Designing a nanobody against the protease Prp

The target is the ribosomal processing cysteine protease Prp from Bacillota, or possibly one domain of it.

Target sequence: MTRVTIFRQKGRIAGFSADGHTGFAEEGEDIVCSAVSAVTQTAVLGITEVLELPAAVEFDEARLYCMLEKGIAEAAWQKAELILETMAVGLRSIADSYGDYIKIIEREV

Starting nanobody, numbered sequentially along the chain: QVQLQESGGGLVQAGGSLRLSCAASGSISNIGQMGWYRQAPGKQREFVAISIGKRTVDAGSVKGRFTISRDNAKNTVYLQMNSLEPEDTAVYYCNVFANSGDYWGQGTQVTVSA

Modelled complex:
């Protein structure tokens, strides 16, 4: 099971962590894992490459972590929020279909 | 067959400090998160702090006073609680999220007197 943790500051999405494997199939053939990876990695690229915003990012075999850094101007933060909220909606759609393999939780930070 | 052993709770006066420990034993695979949660009487369990890889994330309500740390060699997570206030009185629970499951300790009581 993959756990997606959405981090919010006073209701505003500030980042996320995706931890663990979905376990839907073997590594390299797990379509649920591939879908989660595509949605989450695209969100990170939207922030870092398209918006060119600073974010704390940690990526390894079983984890993708992304947190917006402090000091980002409000207008830019709002664009990053749009990307992250879109990601969250996409992940909830996957979880609706594959709820045994992905769980989404929220934490106020 | 995963077991979490919490320790370090107790009674402390306001302004004091405590350090909680949680040792994980048994067959655990691919630990994603380790963390601390608390439940005060009559309230819902709330997030306190989690360790994710090399990162830590704290609840806004305890930011600046509590520090989570991890000893990977011992599969142990710690919570250093400073500047304790009566509002911090709760049962503190250790949580480990791994590929093998979502595991909870039995809890340790922390009581902060005025």
């Amino acid at each position: 099971m993959t756990r997606v943790t959405i981090f919010r500051q006073k209701g505003r999405i500030a980042g996320f962590s995706a931890d663990g494997h979905t376990g839907f199939a073997e590594e390299g053939e797990d379509i649920v894992c591939s879908a989660v990876s595509a949605v989450t990695q695209t969100a990170v690229l939207g922030i870092t490459e398209v918006l060119e915003l600073p974010a704390a990012v940690e990526f390894d075999e079983a984890r993708l972590y992304c947190m917006l850094e402090k000091g980002i101007a409000e207008a830019a933060w709002q664009k990053a929020e749009l990307i992250l909220e879109t990601m969250a909606v996409g992940l909830r759609s996957i979880a609706d279909s594959y709820g045994d393999y992905i769980k989404i939780i929220e934490r106020e930070v | 067959q995963v077991q979490l052993q919490e320790s370090g709770g107790g009674l402390v006066q306001a302004g004091g400090s405590l350090r909680l420990s949680c040792a994980a034993s048994g067959s655990i695979s691919n630990i994603g998160q380790m963390g601390w949660y608390r439940q005060a009487p009559g309230k819902q369990r709330e997030f306190v702090a989690i360790s994710i890889g090399k990162r830590t994330v704290d609840a806004g309500s305890v930011k600046g006073r509590f520090t989570i740390s991890r000893d990977n060699a011992k599969n142990t997570v710690y919570l250093q609680m400073n500047s304790l206030e009566p509002e911090d009185t709760a049962v503190y629970y250790c949580n480990v999220f791994a590929n093998s499951g979502d595991y909870w300790g039995q809890g340790t009581q922390v009581t902060v007197s005025a």

All structures and binding outcomes here are computed predictions, and none has been measured in an experiment.

Design 1. Q33E/I52V alters the starting nanobody at Gln33 in CDR1, which hydrogen-bonds to target Thr5 and Asp19, and Ile52 in CDR2, which lies against target Phe7, Ser17 and Arg63. Judged against the start, the variant's predicted hold on the target is far looser. No reliable binding pose emerges. A negative charge near Asp19 or a smaller hydrophobic side chain could be responsible, but the pair cannot be separated here. The start remains the baseline.

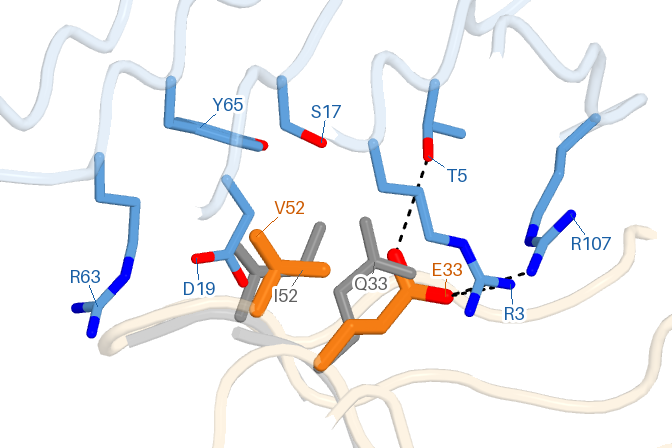
Q33E/I52V near target Thr5, Asp19 and Arg63, with old side chains gray, new ones orange and target residues blue. In every panel, a dashed line is a polar contact in that particular model; some don't hold up in repeat predictions, and the text doesn't count them.

Design 2. K54H/A59S changes two CDR2 residues. Lys54 rests against target Glu58 and hydrogen-bonds to it through the backbone, while Ala59 grazes target Glu108 and Val109. It would seem that the pair leaves predicted affinity about where it was. His54 keeps the backbone bond, which needs no particular side chain, and Ser59 stays peripheral. Binder Ile31 adds a backbone bond to target Arg63. Neither substitution is kept.

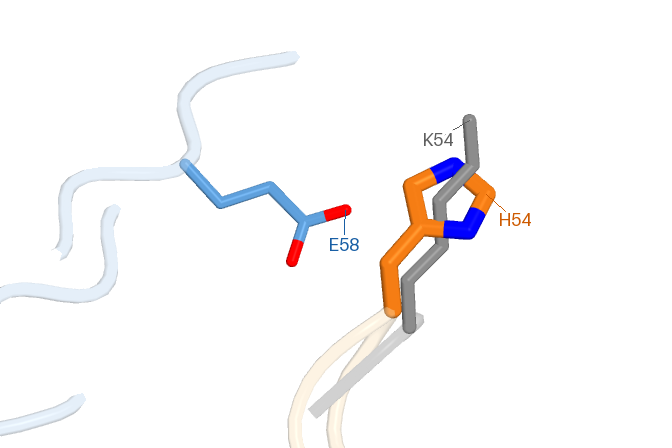
K54H beside target Glu58.

Design 3. N30R/D58P replaces Asn30 in CDR1, which has no lasting contact with the target, and Asp58 in CDR2, which only brushes target Glu108 and Val109. Predicted binding strength seems higher than for the baseline. Arg30 forms a salt bridge with target Asp60, though it also approaches the positive target Arg63. Pro58 hardly meets the target, but its binder neighbor Val57 now reaches target Met67. The salt bridge, a stiffer loop or the removal of an acid near Glu108 could each help. Both substitutions enter the baseline.

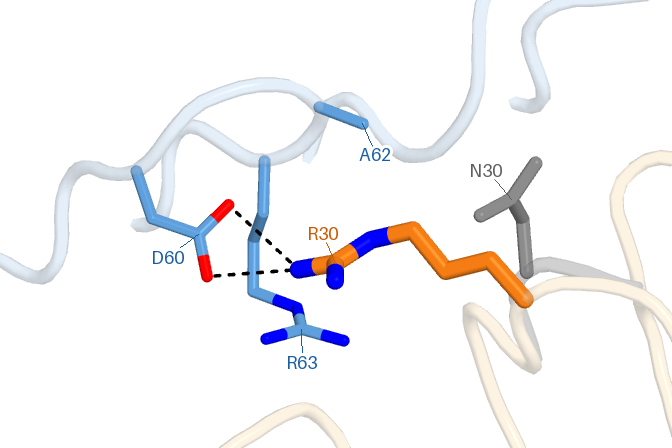
N30R with target Asp60, Ala62 and Arg63.

Design 4. R55E/N99D acts on Arg55 in CDR2, which forms a salt bridge with target Glu58 and leans on target Tyr65, and Asn99 in CDR3, which skims target Gly20 and His21. With this pair, computed binding comes out stronger than for the baseline. Glu55 still meets Tyr65 but sits near the like-charged Glu58, and Asp99 remains marginal. Binder Arg30 switches its salt bridge from target Asp60 to Asp19, while binder Gln33 loses its bonds to target Thr5 and Asp19. These contacts do not readily explain the gain. Both substitutions are carried forward.

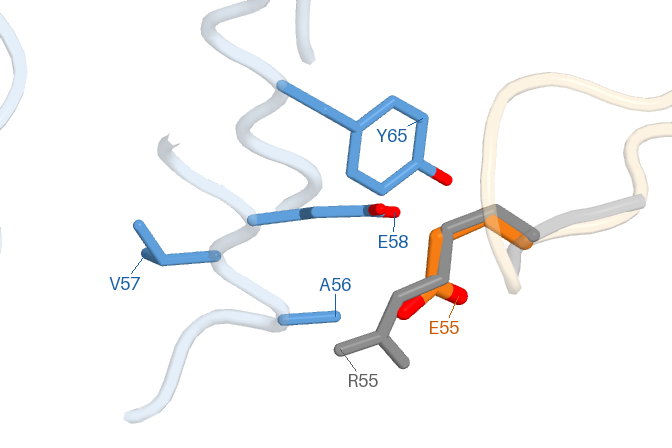
R55E with target Glu58 and Tyr65.

Design 5. Q33G/N95L replaces binder Gln33, now hydrogen-bonded to target Arg3, and Asn95 in CDR3, which lightly touches the same arginine. With the pair in place, predicted binding falls sharply. The nanobody cannot be placed on the target with any certainty. Glycine has no side chain and leucine's cannot hydrogen-bond, so the loss of polar partners around Arg3 is a plausible cause, though either change might dominate. The baseline stands.

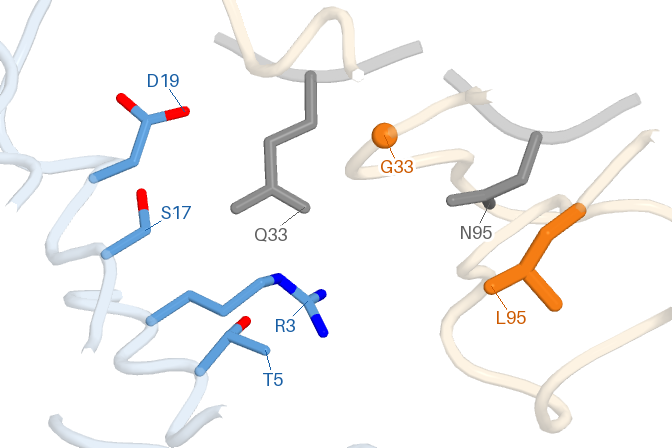
Q33G/N95L near target Arg3, Thr5, Ser17 and Asp19.

Design 6. I52V/D99G shortens binder Ile52, which lies against target Arg63, and removes the side chain of binder Asp99, which just reaches target Gly20. Judged against the baseline, the variant's modelled hold is looser. Val52 still meets Arg63, and Gly99 has no persistent partner. Both designs containing Val52 have lost ground, suggesting that isoleucine's extra carbon is useful, but a more flexible CDR3 could also be the cost here. Neither substitution is retained.

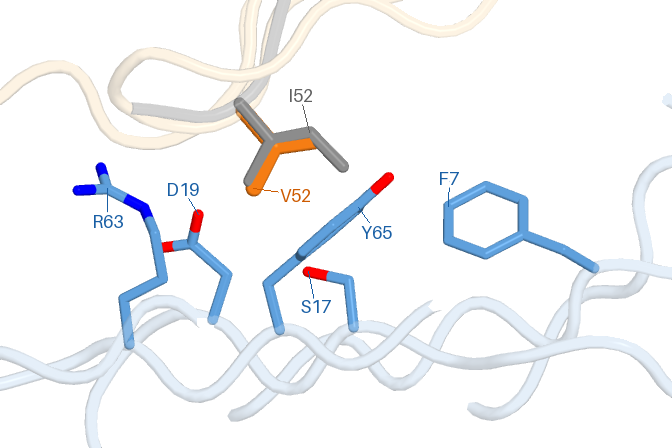
I52V among target Phe7, Arg63 and Tyr65.

Design 7. Q33L/E55D changes binder Gln33, the hydrogen-bond partner of target Arg3, and binder Glu55, which rests on target Tyr65 near Glu58. It would seem that the pair leaves predicted affinity lower. The pose shifts, with Leu33 against target Thr5 and Asp55 gaining a salt bridge to target Arg63. Binder Phe97 reaches target Lys103 and Ile105, and binder Tyr37 bonds to the backbone of target Glu108, but binder Arg30 loses its bridge to target Asp19. The new contacts apparently fail to repay what is lost, and the baseline is unchanged.

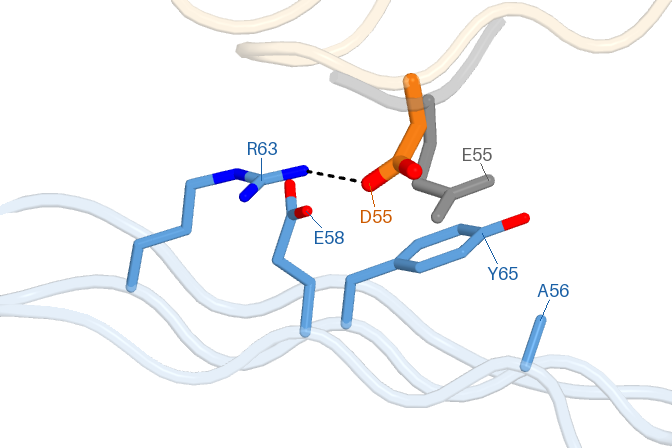
E55D with target Glu58, Arg63 and Tyr65.

Design 8. G53D adds a side chain at Gly53 in CDR2, which makes only glancing contact with target Glu58 and Arg63. Predicted binding strength seems higher than for the baseline. Asp53 lies against Arg63 and forms a salt bridge with it, and the backbones of binder residues 53 and 55 gain hydrogen bonds to Glu58. Binder Ile52 reaches target Tyr65, and binder Gln33 trades target Arg3 for Ser17. The charge pairing and backbone bonds probably outweigh having another acid near Glu58. G53D joins the baseline.

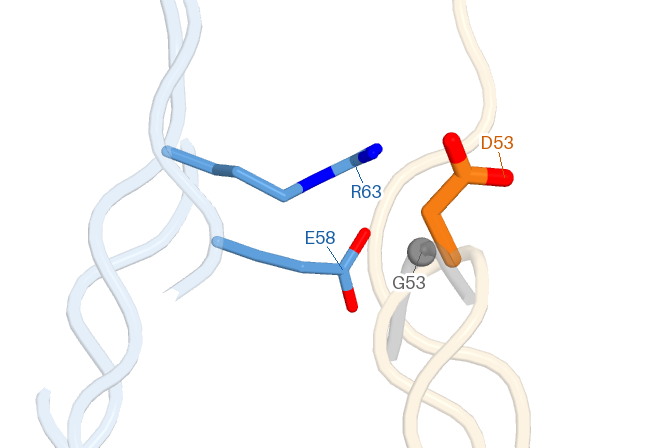
G53D with target Glu58 and Arg63.

Design 9. P58V replaces binder Pro58, whose only contact is a faint one with target Val109. With this substitution, computed binding comes out much weaker than for the baseline. Val58 touches Val109 just as faintly, so contacts do not account for the drop. Proline restricts backbone rotation and may hold this end of CDR2 in a useful shape, which would also fit the gain when it replaced aspartate in design 3. Pro58 stays.

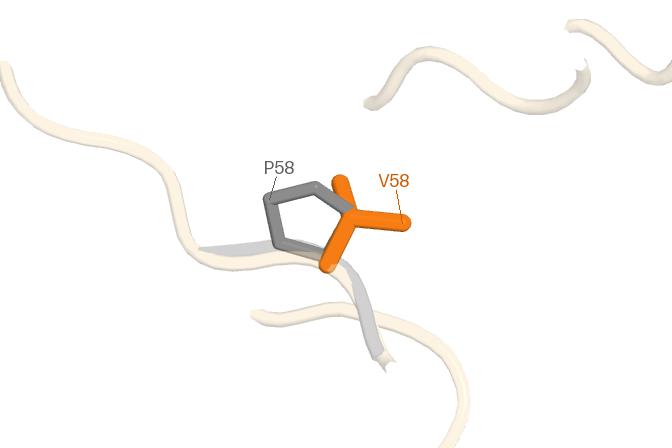
P58V, with no target residue close enough to be drawn.

Design 10. Q33E, now on its own, changes a binder residue that hydrogen-bonds to target Thr5 and Ser17 and, through its backbone, to target Asp19. With Q33E in place, predicted binding stays about level. Glu33 keeps the Ser17 and Asp19 bonds but loses Thr5 and brings its charge close to Asp19. Binder Arg30 adds a bond to the backbone of target Ala62. Glutamate's similar length and polarity probably let it stand in for glutamine. This casts suspicion on I52V in design 1, although the baseline has changed since then. Gln33 is retained.

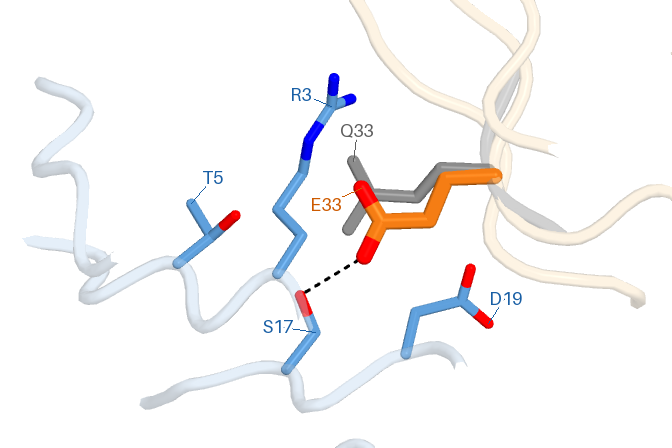
Q33E with target Thr5, Ser17 and Asp19.

Design 11. R30T/F97H replaces binder Arg30, which bridges to target Asp19 and rests on target Ala62, and Phe97 in CDR3, which lies against target Arg3 and Asp19. Judged against the baseline, the variant's predicted hold is far looser, and its placement is too uncertain to read contacts from. Threonine cannot form a salt bridge, and histidine is smaller and more polar than phenylalanine. Either could undermine the contact around Asp19, and both are discarded.

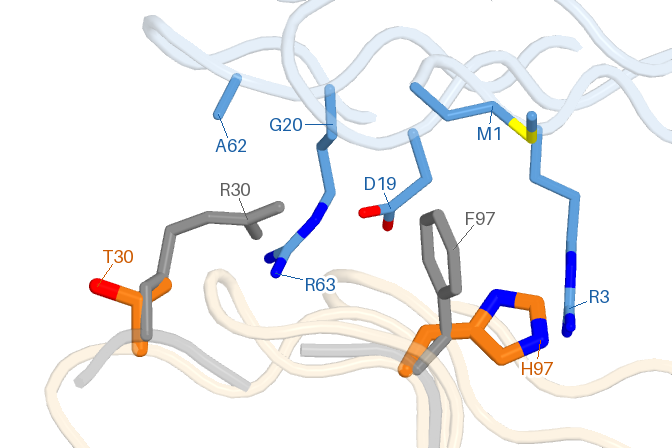
R30T/F97H laid onto the baseline pose, near target Arg3, Asp19 and Ala62.

Design 12. F97K changes only binder Phe97, the ring covering target Arg3 and Asp19. It would seem that F97K leaves predicted affinity far lower. Again there is no dependable pose. Lysine could in principle pair with Asp19, but it brings positive charge toward Arg3 and lacks a flat face for an arginine to lie against. Together with design 11, this suggests a preference for a large, nonpolar ring. The baseline keeps Phe97.

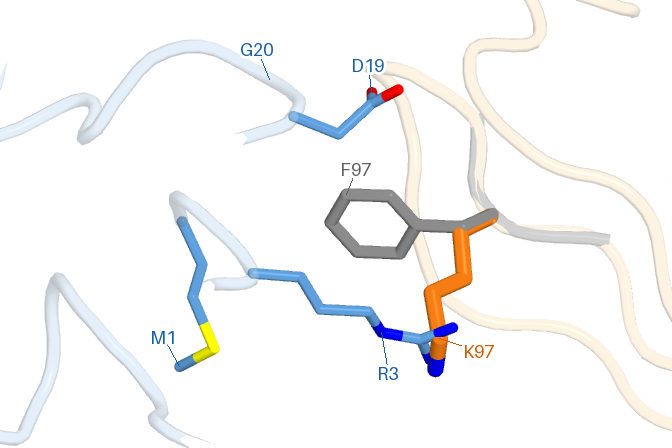
F97K laid onto the baseline pose, near target Arg3 and Asp19.

Design 13. Q33N/D102Y shortens binder Gln33, the partner of target Thr5, Ser17 and Asp19, and replaces Asp102 in CDR3, which forms a salt bridge with target Arg3. Predicted binding strength seems far lower than for the baseline. No trustworthy arrangement of the complex is found. Asparagine may be too short to reach glutamine's partners, and tyrosine lacks the charge to pair with Arg3, but their effects cannot be told apart. Neither is adopted.

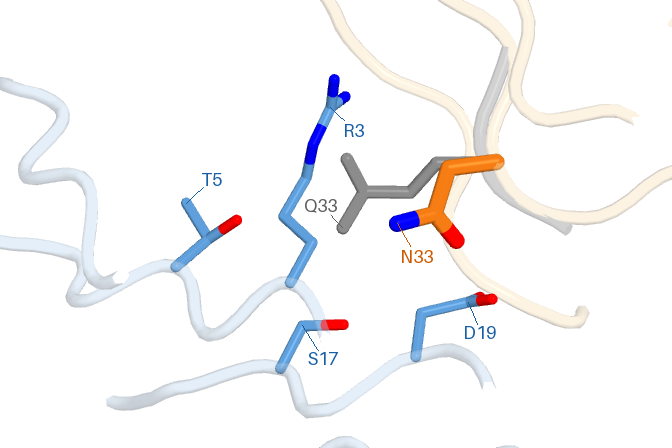
Q33N laid onto the baseline pose, near target Thr5, Ser17 and Asp19.

Design 14. D53P replaces binder Asp53, which has a salt bridge to target Arg63 and a backbone hydrogen bond to target Glu58. With this substitution, computed binding comes out much weaker than for the baseline. Pro53 still touches Arg63, but both polar interactions disappear, as do the bond from binder Glu55 to Glu58 and the bridge from binder Arg30 to target Asp19. Proline has neither a charge nor a backbone NH, so it probably cannot supply what aspartate added over glycine. Asp53 remains.

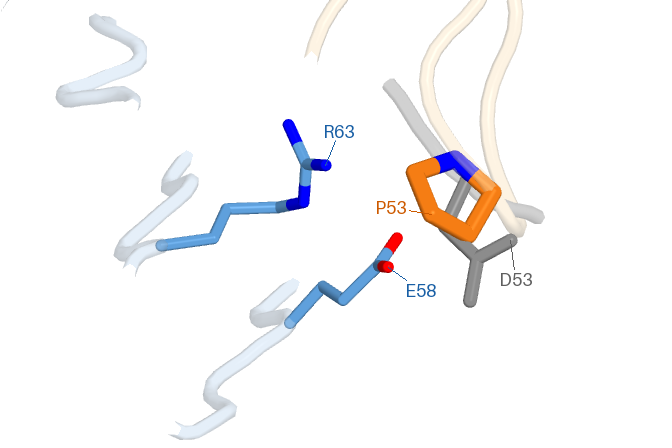
D53P with target Glu58 and Arg63.

Design 15. I31Y enlarges Ile31 in CDR1, which only grazes target Arg63. With I31Y in place, predicted binding falls steeply. Tyr31 lies against target Ala62 and Arg63 and makes a backbone bond to target Arg3. However, binder Arg30 loses its contacts with Ala62 and target Asp19, and binder Asp53 and Glu55 end up near the target acids Asp60 and Glu58, respectively. The bulky ring appears to win its contacts by displacing a more useful neighbor. Ile31 is kept.

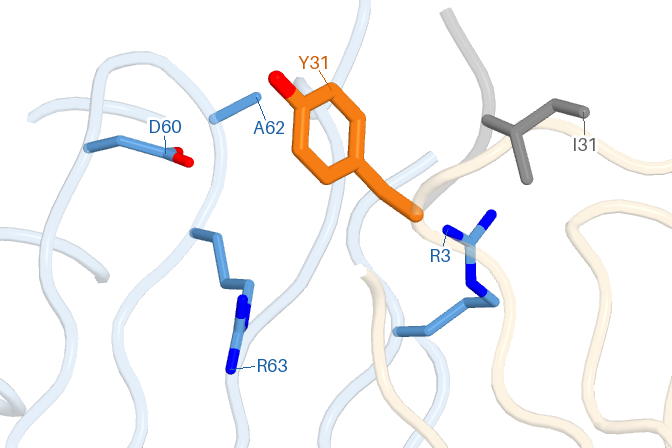
I31Y with target Arg3, Ala62 and Arg63.

Design 16. V57I adds one carbon to Val57 in CDR2, which nestles among target Phe7, Tyr65, Met67 and Val109. Judged against the baseline, the variant's modelled hold is looser. Ile57 meets Phe7 and Val109 but not Tyr65 or Met67. Binder Ile52 also loses Tyr65, and binder Lys54 loses its backbone bond to target Glu58. Valine probably fills this hydrophobic site already, so the extra bulk nudges CDR2 out of position. Val57 stays in the baseline.

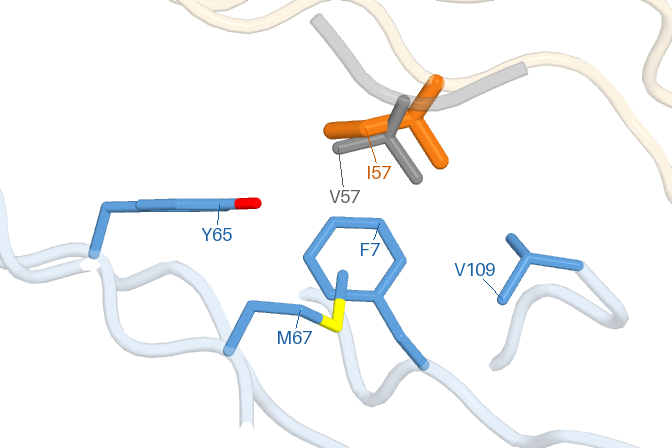
V57I among target Phe7, Tyr65, Met67 and Val109.

Design 17. E55G removes the side chain of binder Glu55, which lies along target Glu58 and Tyr65 while its backbone hydrogen-bonds to Glu58. It would seem that E55G leaves predicted affinity about where it was. Gly55 preserves the backbone bond but gives up the other contacts. Binder Ile50 loses target Phe7, and binder Gln33 gains a bond to target Arg3. The glutamate side chain seems to contribute little, so the gain in design 4 may owe more to removing arginine or to N99D. The baseline is unchanged.

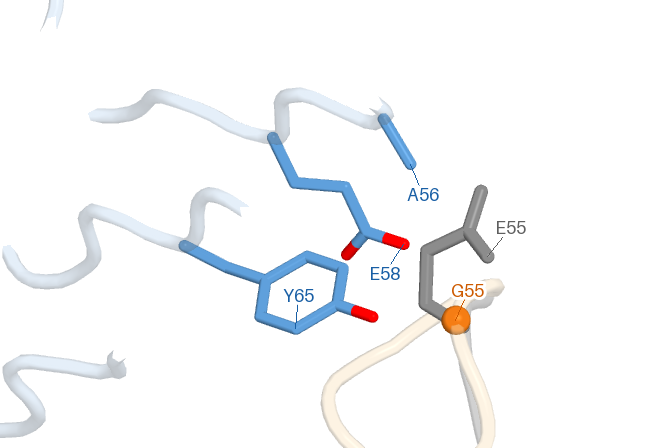
E55G with target Glu58 and Tyr65.

The best overall is design 8, which carries N30R/G53D/R55E/D58P/N99D. It is predicted to bind far more strongly than the start, and its interface is modelled with confidence.

Final sequence: QVQLQESGGGLVQAGGSLRLSCAASGSISRIGQMGWYRQAPGKQREFVAISIDKETVPAGSVKGRFTISRDNAKNTVYLQMNSLEPEDTAVYYCNVFADSGDYWGQGTQVTVSA

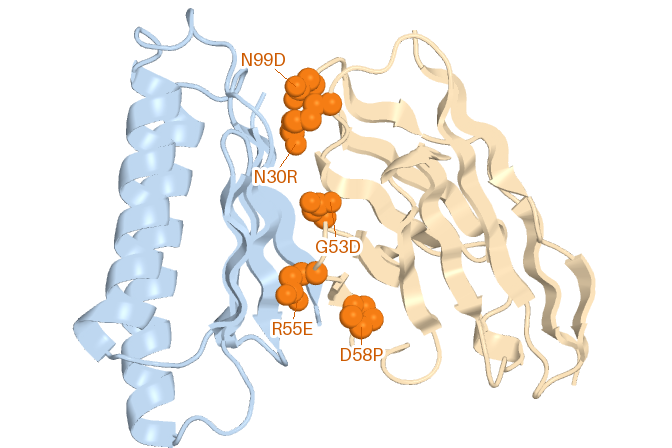
The final complex, with the target pale blue, the binder pale orange and side chains that differ from the start as orange spheres.

The predictions favor a binder that covers both the charged and the hydrophobic parts of Prp's strands. Around target Arg3 and Asp19, they favor phenylalanine at binder position 97 and a long polar side chain, glutamine or glutamate, at 33 to reach target Ser17. Binder Arg30 pairs with Asp19, while binder Asp102 and Asn95 engage Arg3, although these three were changed only alongside other residues.

At target Arg63 and Glu58, the predictions favor aspartate at binder position 53 and a CDR2 backbone free to donate hydrogen bonds. The side chains at 54 and 55 appear more tolerant. The hydrophobic patch of target Phe7, Tyr65, Met67 and Val109 suits valine at binder position 57, supported by Ile50 and Ile52, with proline at 58 probably shaping the loop. Binder framework residues Tyr37 and Phe47 rest against target Arg107, and binder Gly60 bonds backbone to backbone with target Glu108, though none of these was varied.

The changes to avoid, on these predictions, are lysine at binder position 97, proline at 53, valine at 58 and added bulk at 31 or 57. Valine at 52 and short or nonpolar residues at 33 are also suspect, with the caveat that neither was tested alone.